# Redesigning a nanobody against a RidA family protein

The target was a RidA family protein: MAKQIIKTEQAPKAIGPYSQAVKVDNLLFISGQIPVHPTTNSIPITIEEQTHQVMINIEAILLEAQLNWDNVIKSTIYLTDMNDFTKVNDIYASYFSSFYPARECVQVVALPKNVSVEISVIASEEK

The starting nanobody, numbered sequentially along its chain: QLQLVESGGGLVQAGGSMRLSCAASGTLDIYWMGWHRQAPGKQRELVAKISDKGIQYDDSVKGRFTISRDNTKNTVYLQMNSLKVEDTAVYYCAALAYSGVYKMYWGQGTQVTVSS

Predicted starting complex, target first:
């Protein structure tokens, strides 16, 4: 089995010892995305705006691998404040159409660049 | 700022057809437009969305509903064929637009009622 690195300019570049995503067989592993805009490097202020930016970054990586949200089988949501859960959940849900992936959501002390949300996903070519 | 103006909706017999339209006004860059629906007692769910990157449908409407947009990309249409009683809901136009941040905009909603 061969590893394939998935890389797109439409999501924040990997600056460090990680890939945006790695594909092995029919599975795509997407690194945790934070709400950094891929070309301006800006970080939105509100949790709603940050969540949209995270989801758009993930979508760009999915599309580069010729997948979409229906291919996602697992999501991990990291929050710095669990009081944001309902807002994050409502926006997150709006990107899915047919099925929701397996999911976990946890509160952590801090995230990179002091963002409020980070999401990683695992996707599969087989729906 | 972006405003979404919906038209269409109403009462239709099962097996029938209906077309919704939604026009966006404003100067924001629209990344996608689409339709969500909310049935009584249920959460709002995506029905269809269209962008430069493609089209996404909920499985329950594939083959029956068609989303399209005009050349300006500011007006979106939802053609709903072979309507079923379970399609009864308030249908909301939605758009994701960028003006330094991504932000979601919603229409006022239009009732679609499918009678048996």
């Amino acid at each position: 089995m061969a590893k394939q690195i998935i890389k797109t300019e439409q999501a924040p570049k990997a600056i460090g010892p990680y890939s945006q995503a790695v594909k092995v067989d029919n599975l795509l592993f997407i690194s945790g995305q934070i709400p950094v805009h891929p070309t301006t490097n800006s970080i939105p202020i509100t949790i709603e705006e940050q969540t949209h930016q995270v989801m758009i970054n993930i979508e760009a990586i999915l599309l580069e691998a010729q997948l979409n949200w229906d291919n996602v089988i697992k999501s991990t949501i990291y929050l710095t404040d669990m009081n944001d859960f309902t807002k994050v959940n409502d926006i997150y849900a709006s990107y899915f159409s047919s099925f929701y992936p397996a999911r976990e959501c946890v509160q952590v002390v801090a995230l990179p660049k002091n963002v409020s949300v980070e999401i990683s996903v695992i996707a599969s070519e087989e729906k | 700022q972006l405003q979404l103006v919906e038209s269409g909706g109403g009462l239709v017999q099962a097996g029938g057809s209906m077309r919704l339209s939604c026009a966006a006004s404003g100067t924001l860059d629209i990344y996608w437009m689409g339709w969500h629906r909310q049935a009584p007692g249920k959460q709002r769910e995506l029905v269809a969305k269209i962008s430069d990157k493609g089209i996404q449908y909920d499985d329950s409407v594939k083959g029956r509903f068609t989303i399209s947009r005009d050349n300006t990309k500011n007006t979106v249409y939802l053609q709903m064929n072979s309507l079923k009683v379970e399609d009864t809901a308030v249908y909301y136009c939605a758009a994701l637009a960028y003006s330094g941040v991504y932000k979601m905009y919603w229409g006022q909603g239009t009732q679609v009622t499918v009678s048996s």

Every structure and binding effect described here was predicted by computation, not measured.

## Lys53Arg

The first variant put arginine in place of Lys53 in the nanobody's CDR2, and computed binding stayed about level. Both side chains rested against the target's Leu63, so charge and contact were conserved. The parent sequence kept its lysine.

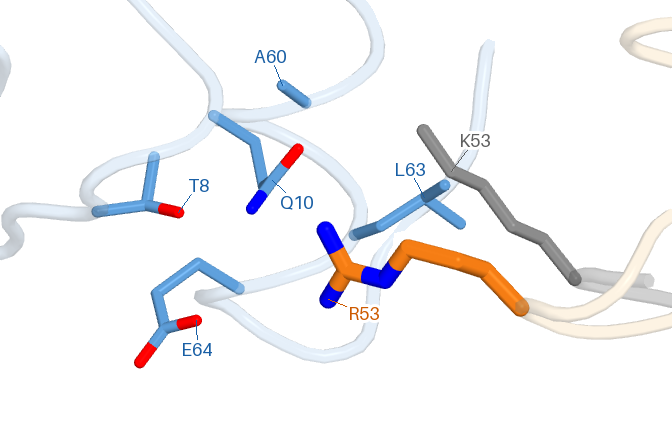
Lys53Arg near target Leu63 and Glu64, with the old side chain in gray, the new one in orange and target residues in blue. Throughout, dashed lines are the polar contacts of just the one model drawn; the discussion ignores those that don't recur across predictions.

## Trp32Phe

With Trp32Phe, in CDR1, computed binding went up. Tryptophan had found no steady partner, whereas phenylalanine settled against the target's Tyr95. The smaller ring probably fitted better beside this aromatic helix residue, and Phe32 entered the parent sequence.

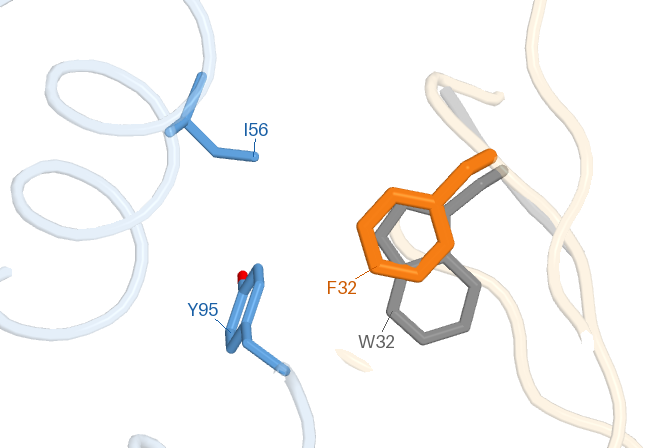
Trp32Phe beside the target's Ile56 and Tyr95.

## Asp58Arg

Asp58Arg, in CDR2, brought a predicted gain. Aspartate had simply lain against the target's Ser97; arginine kept that contact and added a hydrogen bond to the serine's backbone. A long side chain that donates hydrogen bonds plausibly suited this loop, and it was carried forward.

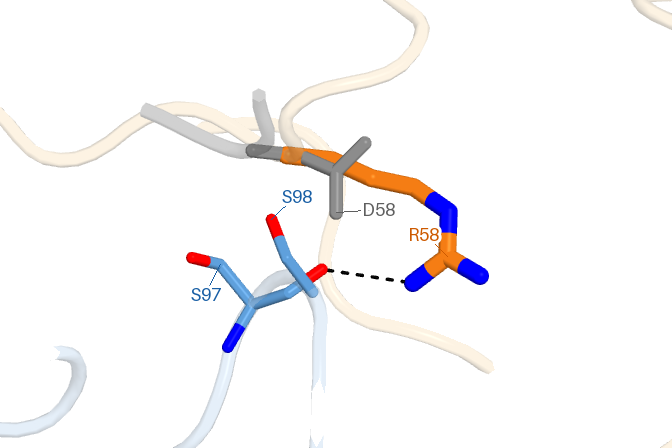
Asp58Arg with Ser97 and Ser98 of the target.

## Met104Ser

Over in CDR3, Met104Ser left predicted affinity essentially unchanged. Methionine had leaned on the target's His52, which serine hardly reached, so that packing apparently counted for little. Met104 stayed.

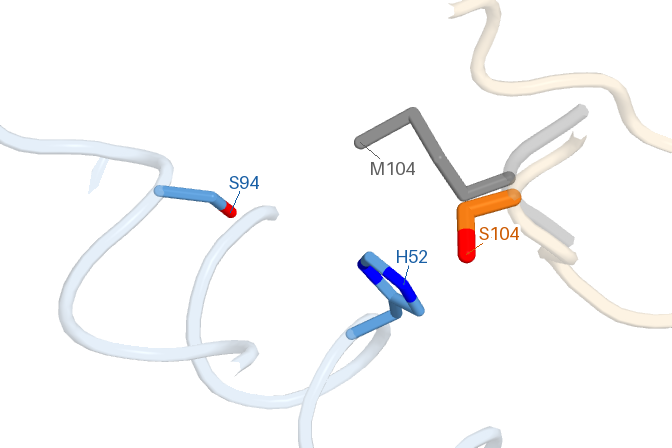
Met104Ser next to target His52 and Ser94.

## Tyr57Val

The CDR2 replacement Tyr57Val was predicted to boost binding. Tyrosine's backbone had made a hydrogen bond to the target's Ser97, while valine only grazed target Asp70, Ser97 and Ser98. Those contacts did not explain the gain. The parent sequence now carried Phe32, Val57 and Arg58.

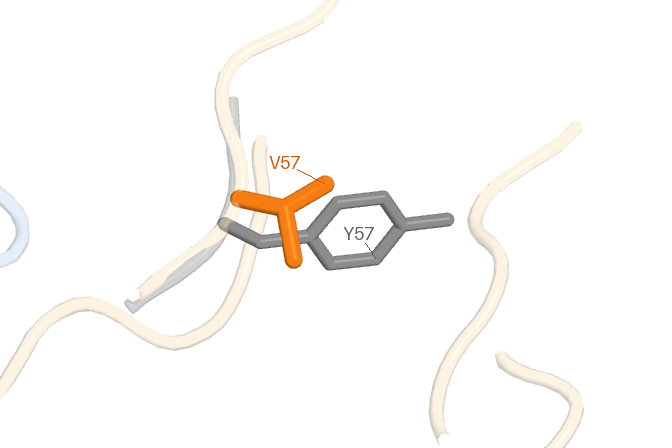
Tyr57Val, with no target residue near enough to be drawn.

## Arg58Asp

When Arg58Asp restored the original residue, computed binding went down sharply. Aspartate still touched the target's Ser97, but the hydrogen bond to its backbone was gone. The nanobody's Lys62 also moved away from the like-charged target Lys127, yet any relief there evidently failed to compensate. Arginine was retained.

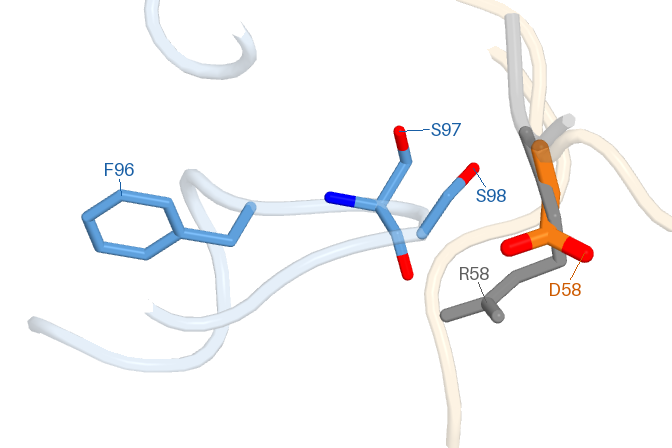
Arg58Asp alongside target Phe96, Ser97 and Ser98.

## Val101Asn

Predicted affinity was lower with Val101Asn, in CDR3. Either residue sat against the target's Pro44 and Glu49, so the partners had not changed. Perhaps a polar amide, which is costly to withdraw from water, made a poorer neighbor for the proline ring. Valine kept its place.

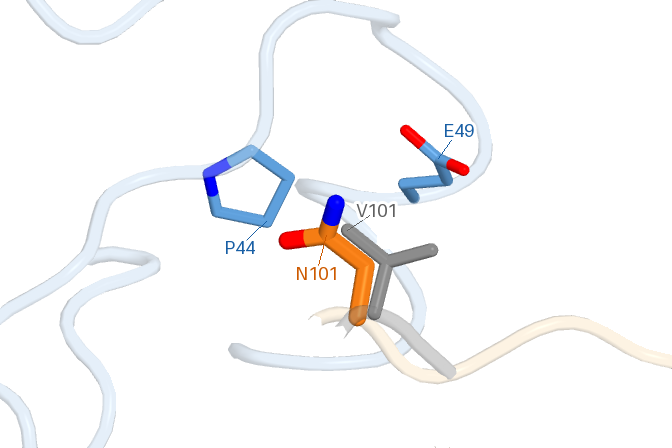
Val101Asn by the target's Pro44 and Glu49.

## Arg58Tyr

Arg58Tyr produced a large predicted loss and was dropped. The ring lay against target Asp70 and Ser97 but lacked arginine's hydrogen bond to the Ser97 backbone. Nearby, the nanobody's Gln56 lost both its hydrogen bond and its packing with Ser97, suggesting that the disturbance spread along CDR2.

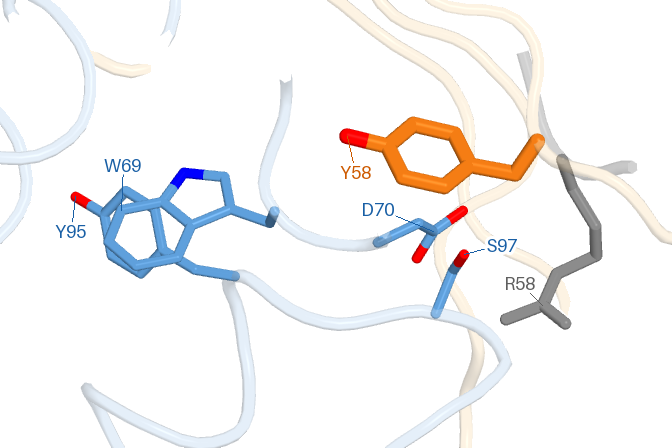
Arg58Tyr near target Trp69, Asp70, Tyr95 and Ser97, with the old binder laid onto the new pose.

## Lys53Arg

Lys53Arg came up again, now alongside Phe32, Val57 and Arg58, and this time predicted binding was stronger. Both residues still met the target's Leu63, so the contacts offered no explanation. Arg53 joined the parent sequence. The lesson was that a replacement with no clear effect in one background could matter in another.

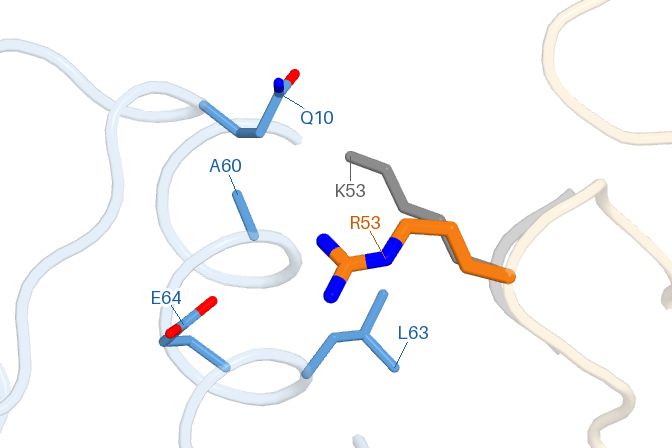
Lys53Arg among target Gln10, Ala60, Leu63 and Glu64.

## Met104Glu

Met104Glu was predicted to diminish binding greatly. Glutamate maintained contact with the target's His52, and the nanobody's Tyr31 even gained a hydrogen bond to target Glu59. Since serine had been tolerated earlier, the likelier problem was the added negative charge, rather than the missing methionine. The variant was set aside.

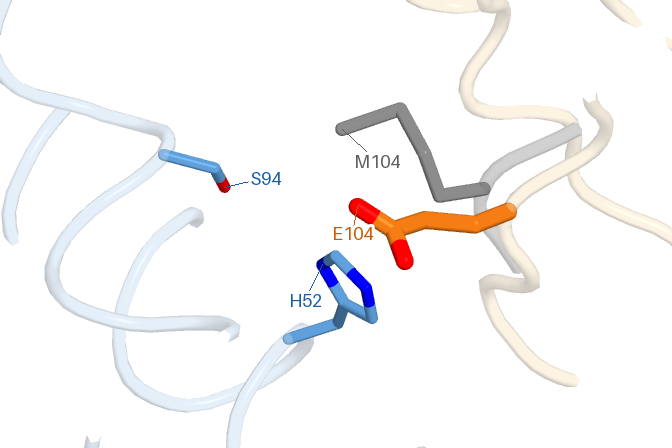
Met104Glu with the target's His52 and Ser94.

## Arg58Tyr

Repeated with Arg53 in place, Arg58Tyr again made predicted binding much weaker. Tyrosine touched the target's Ser97 without bonding to its backbone. In the nanobody's framework, Leu46 lost contact with target Phe96, and Asp59 lost its backbone hydrogen bond to target Ser98. The neighboring losses differed between the two tyrosine variants, but both lacked arginine's hydrogen bond. Arg58 remained.

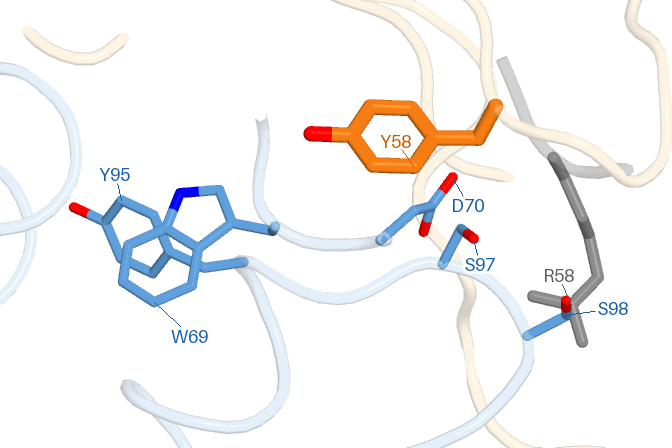
Arg58Tyr amid target Trp69, Asp70, Tyr95, Ser97 and Ser98.

## Lys49Asp

Reversing a CDR2 charge with Lys49Asp caused a large predicted loss. Lysine had formed a salt bridge with the target's Glu59. The variant could not be placed reliably on the target, so its contacts were unknown, but an aspartate in the old arrangement would presumably have repelled that glutamate. Lysine was kept.

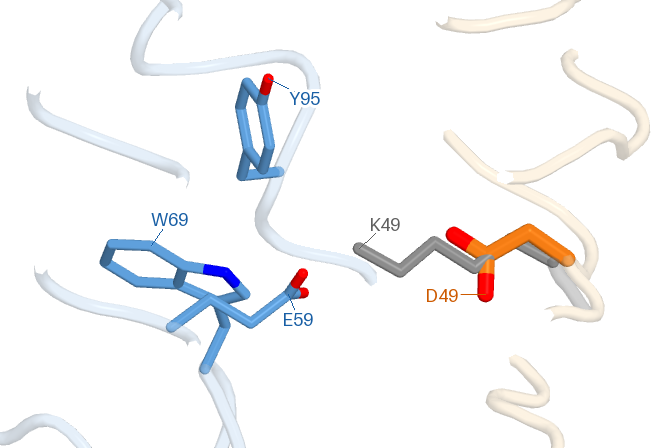
Lys49Asp near target Glu59, Trp69 and Tyr95, with the variant laid onto the earlier design's pose.

## Val57Phe

Computed binding went down with Val57Phe. Where valine had only brushed the target's Ser97 and Ser98, phenylalanine made a backbone hydrogen bond to Ser97, as tyrosine once had. However, the nanobody's Gln56 stopped packing against that serine, and its Asp59 approached the like-charged target Asp70. Both aromatic residues had now fared worse than valine, possibly because their bulk altered how neighbors sat. Val57 stayed.

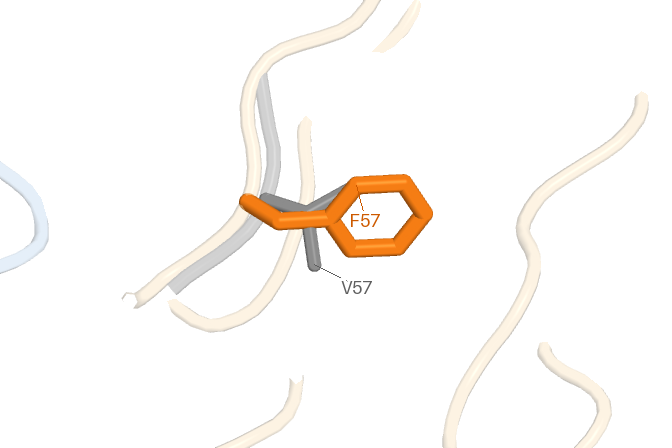
Val57Phe, with no target residue within drawing distance.

## Arg53Leu

For Arg53Leu, predicted affinity was far lower. Leucine lay against the target's Leu63 just as arginine had, so that contact could not account for the difference. The positive charge may have mattered, with target Glu64 nearby, although no salt bridge appeared. The parent sequence was unchanged.

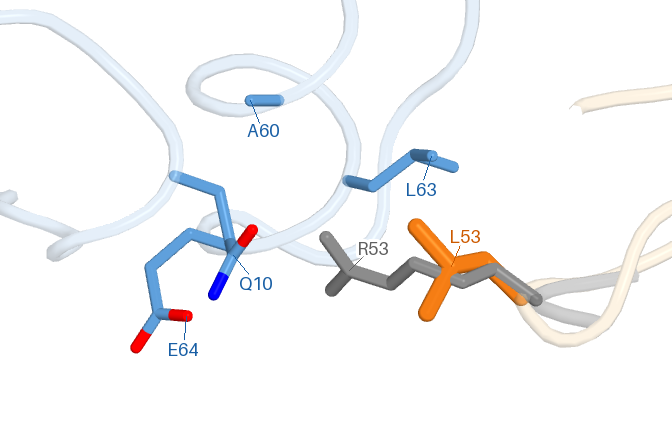
Arg53Leu beside target Gln10, Ala60, Leu63 and Glu64.

## Tyr102Met

Tyr102Met, in CDR3, weakened predicted binding and was not kept. Tyrosine had spanned Gln53 and Ile56 on a target helix, while methionine reached only Ile56.

Contacts shifted elsewhere too. The nanobody's Tyr31 gained a hydrogen bond to target His37, and its Asp59 bonded backbone to backbone with target Ser97 while nearing the like-charged target Asp70. Its Leu46 left target Phe96 and Ser97, and its Arg58 lost the bond to Ser97. The broad ring may therefore have helped to seat the whole nanobody.

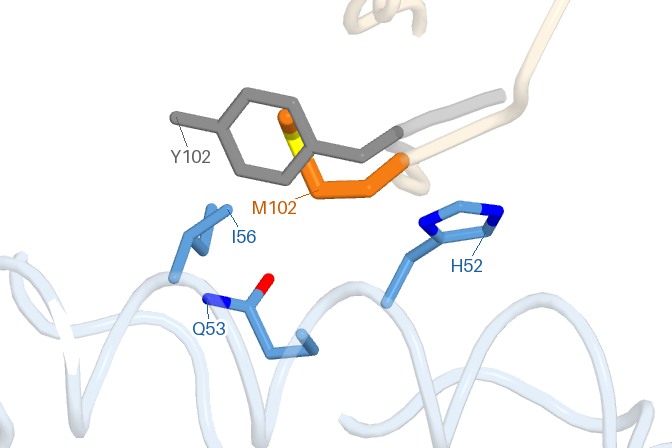
Tyr102Met by the target's His52, Gln53 and Ile56.

## Arg53His

A predicted loss followed Arg53His. Histidine preserved the contact with target Leu63, and the nanobody's Tyr31 picked up a hydrogen bond to target Glu59, so the contacts gave no clear cause. Like leucine, histidine is shorter than arginine and usually uncharged, which hinted that reach and charge were useful here. Arg53 was retained.

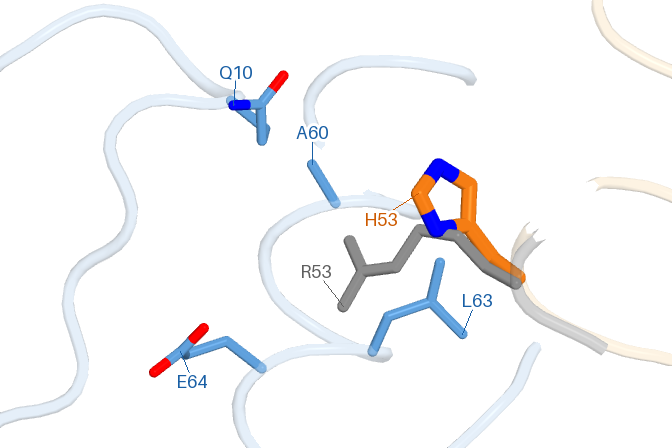
Arg53His with target Gln10, Ala60, Leu63 and Glu64.

## Arg58Asp

Arg58Asp, now in the background containing Arg53, lowered predicted affinity, though less steeply than before. Aspartate touched the target's Ser97 and Ser98 and formed hydrogen bonds with Ser98, including one to its backbone. But arginine's bond to Ser97 disappeared, the nanobody's Gln56 lost its hold on that serine, and its Asp59 drew near target Asp70. The new bonds apparently could not cover those costs, and the variant was discarded.

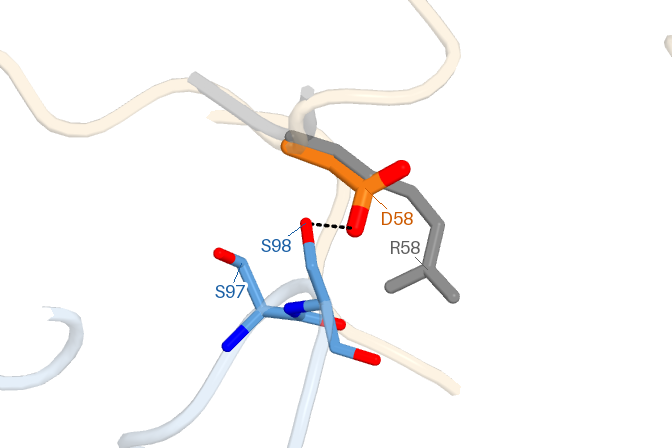
Arg58Asp next to Ser97 and Ser98 of the target.

## Trp32Phe/Lys53Arg/Tyr57Val/Asp58Arg

The best design combined these four replacements. Its predicted binding was far stronger than that of the starting nanobody, and its interface was modelled with confidence.

Its sequence was: QLQLVESGGGLVQAGGSMRLSCAASGTLDIYFMGWHRQAPGKQRELVAKISDRGIQVRDSVKGRFTISRDNTKNTVYLQMNSLKVEDTAVYYCAALAYSGVYKMYWGQGTQVTVSS

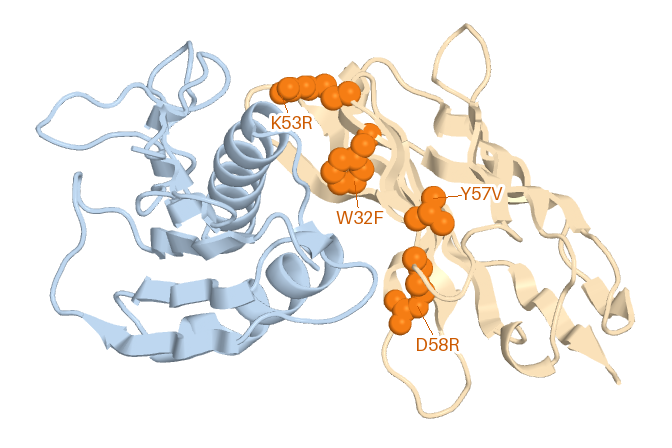
The whole final complex, with the target in pale blue, the nanobody in pale orange and side chains that differ from the start as orange spheres.

So what did this target want from a binder? Along its stretch from Tyr95 to Ser98, the predictions favored phenylalanine at nanobody position 32, against Tyr95, and arginine at 58, bonded to the Ser97 backbone. The nanobody's Leu46, Gln56 and Asp59 supported that patch, while position 57 did better with compact valine than with an aromatic ring.

Toward the target's helices, the predictions favored long, positive side chains in CDR2: Lys49 paired with target Glu59, and Arg53 lay over target Leu63. In CDR3, they preferred nonpolar Val101 against target Pro44 and Glu49, and aromatic Tyr102 across target Gln53 and Ile56. Position 104 accepted methionine or serine.

The predictions argued against acidic residues at nanobody positions 49, 58 and 104, as well as tyrosine at 58, leucine or histidine at 53, asparagine at 101 and methionine at 102. An extra hydrogen bond was no guarantee of a predicted gain, especially when existing contacts around the target's Ser97 were given up for it.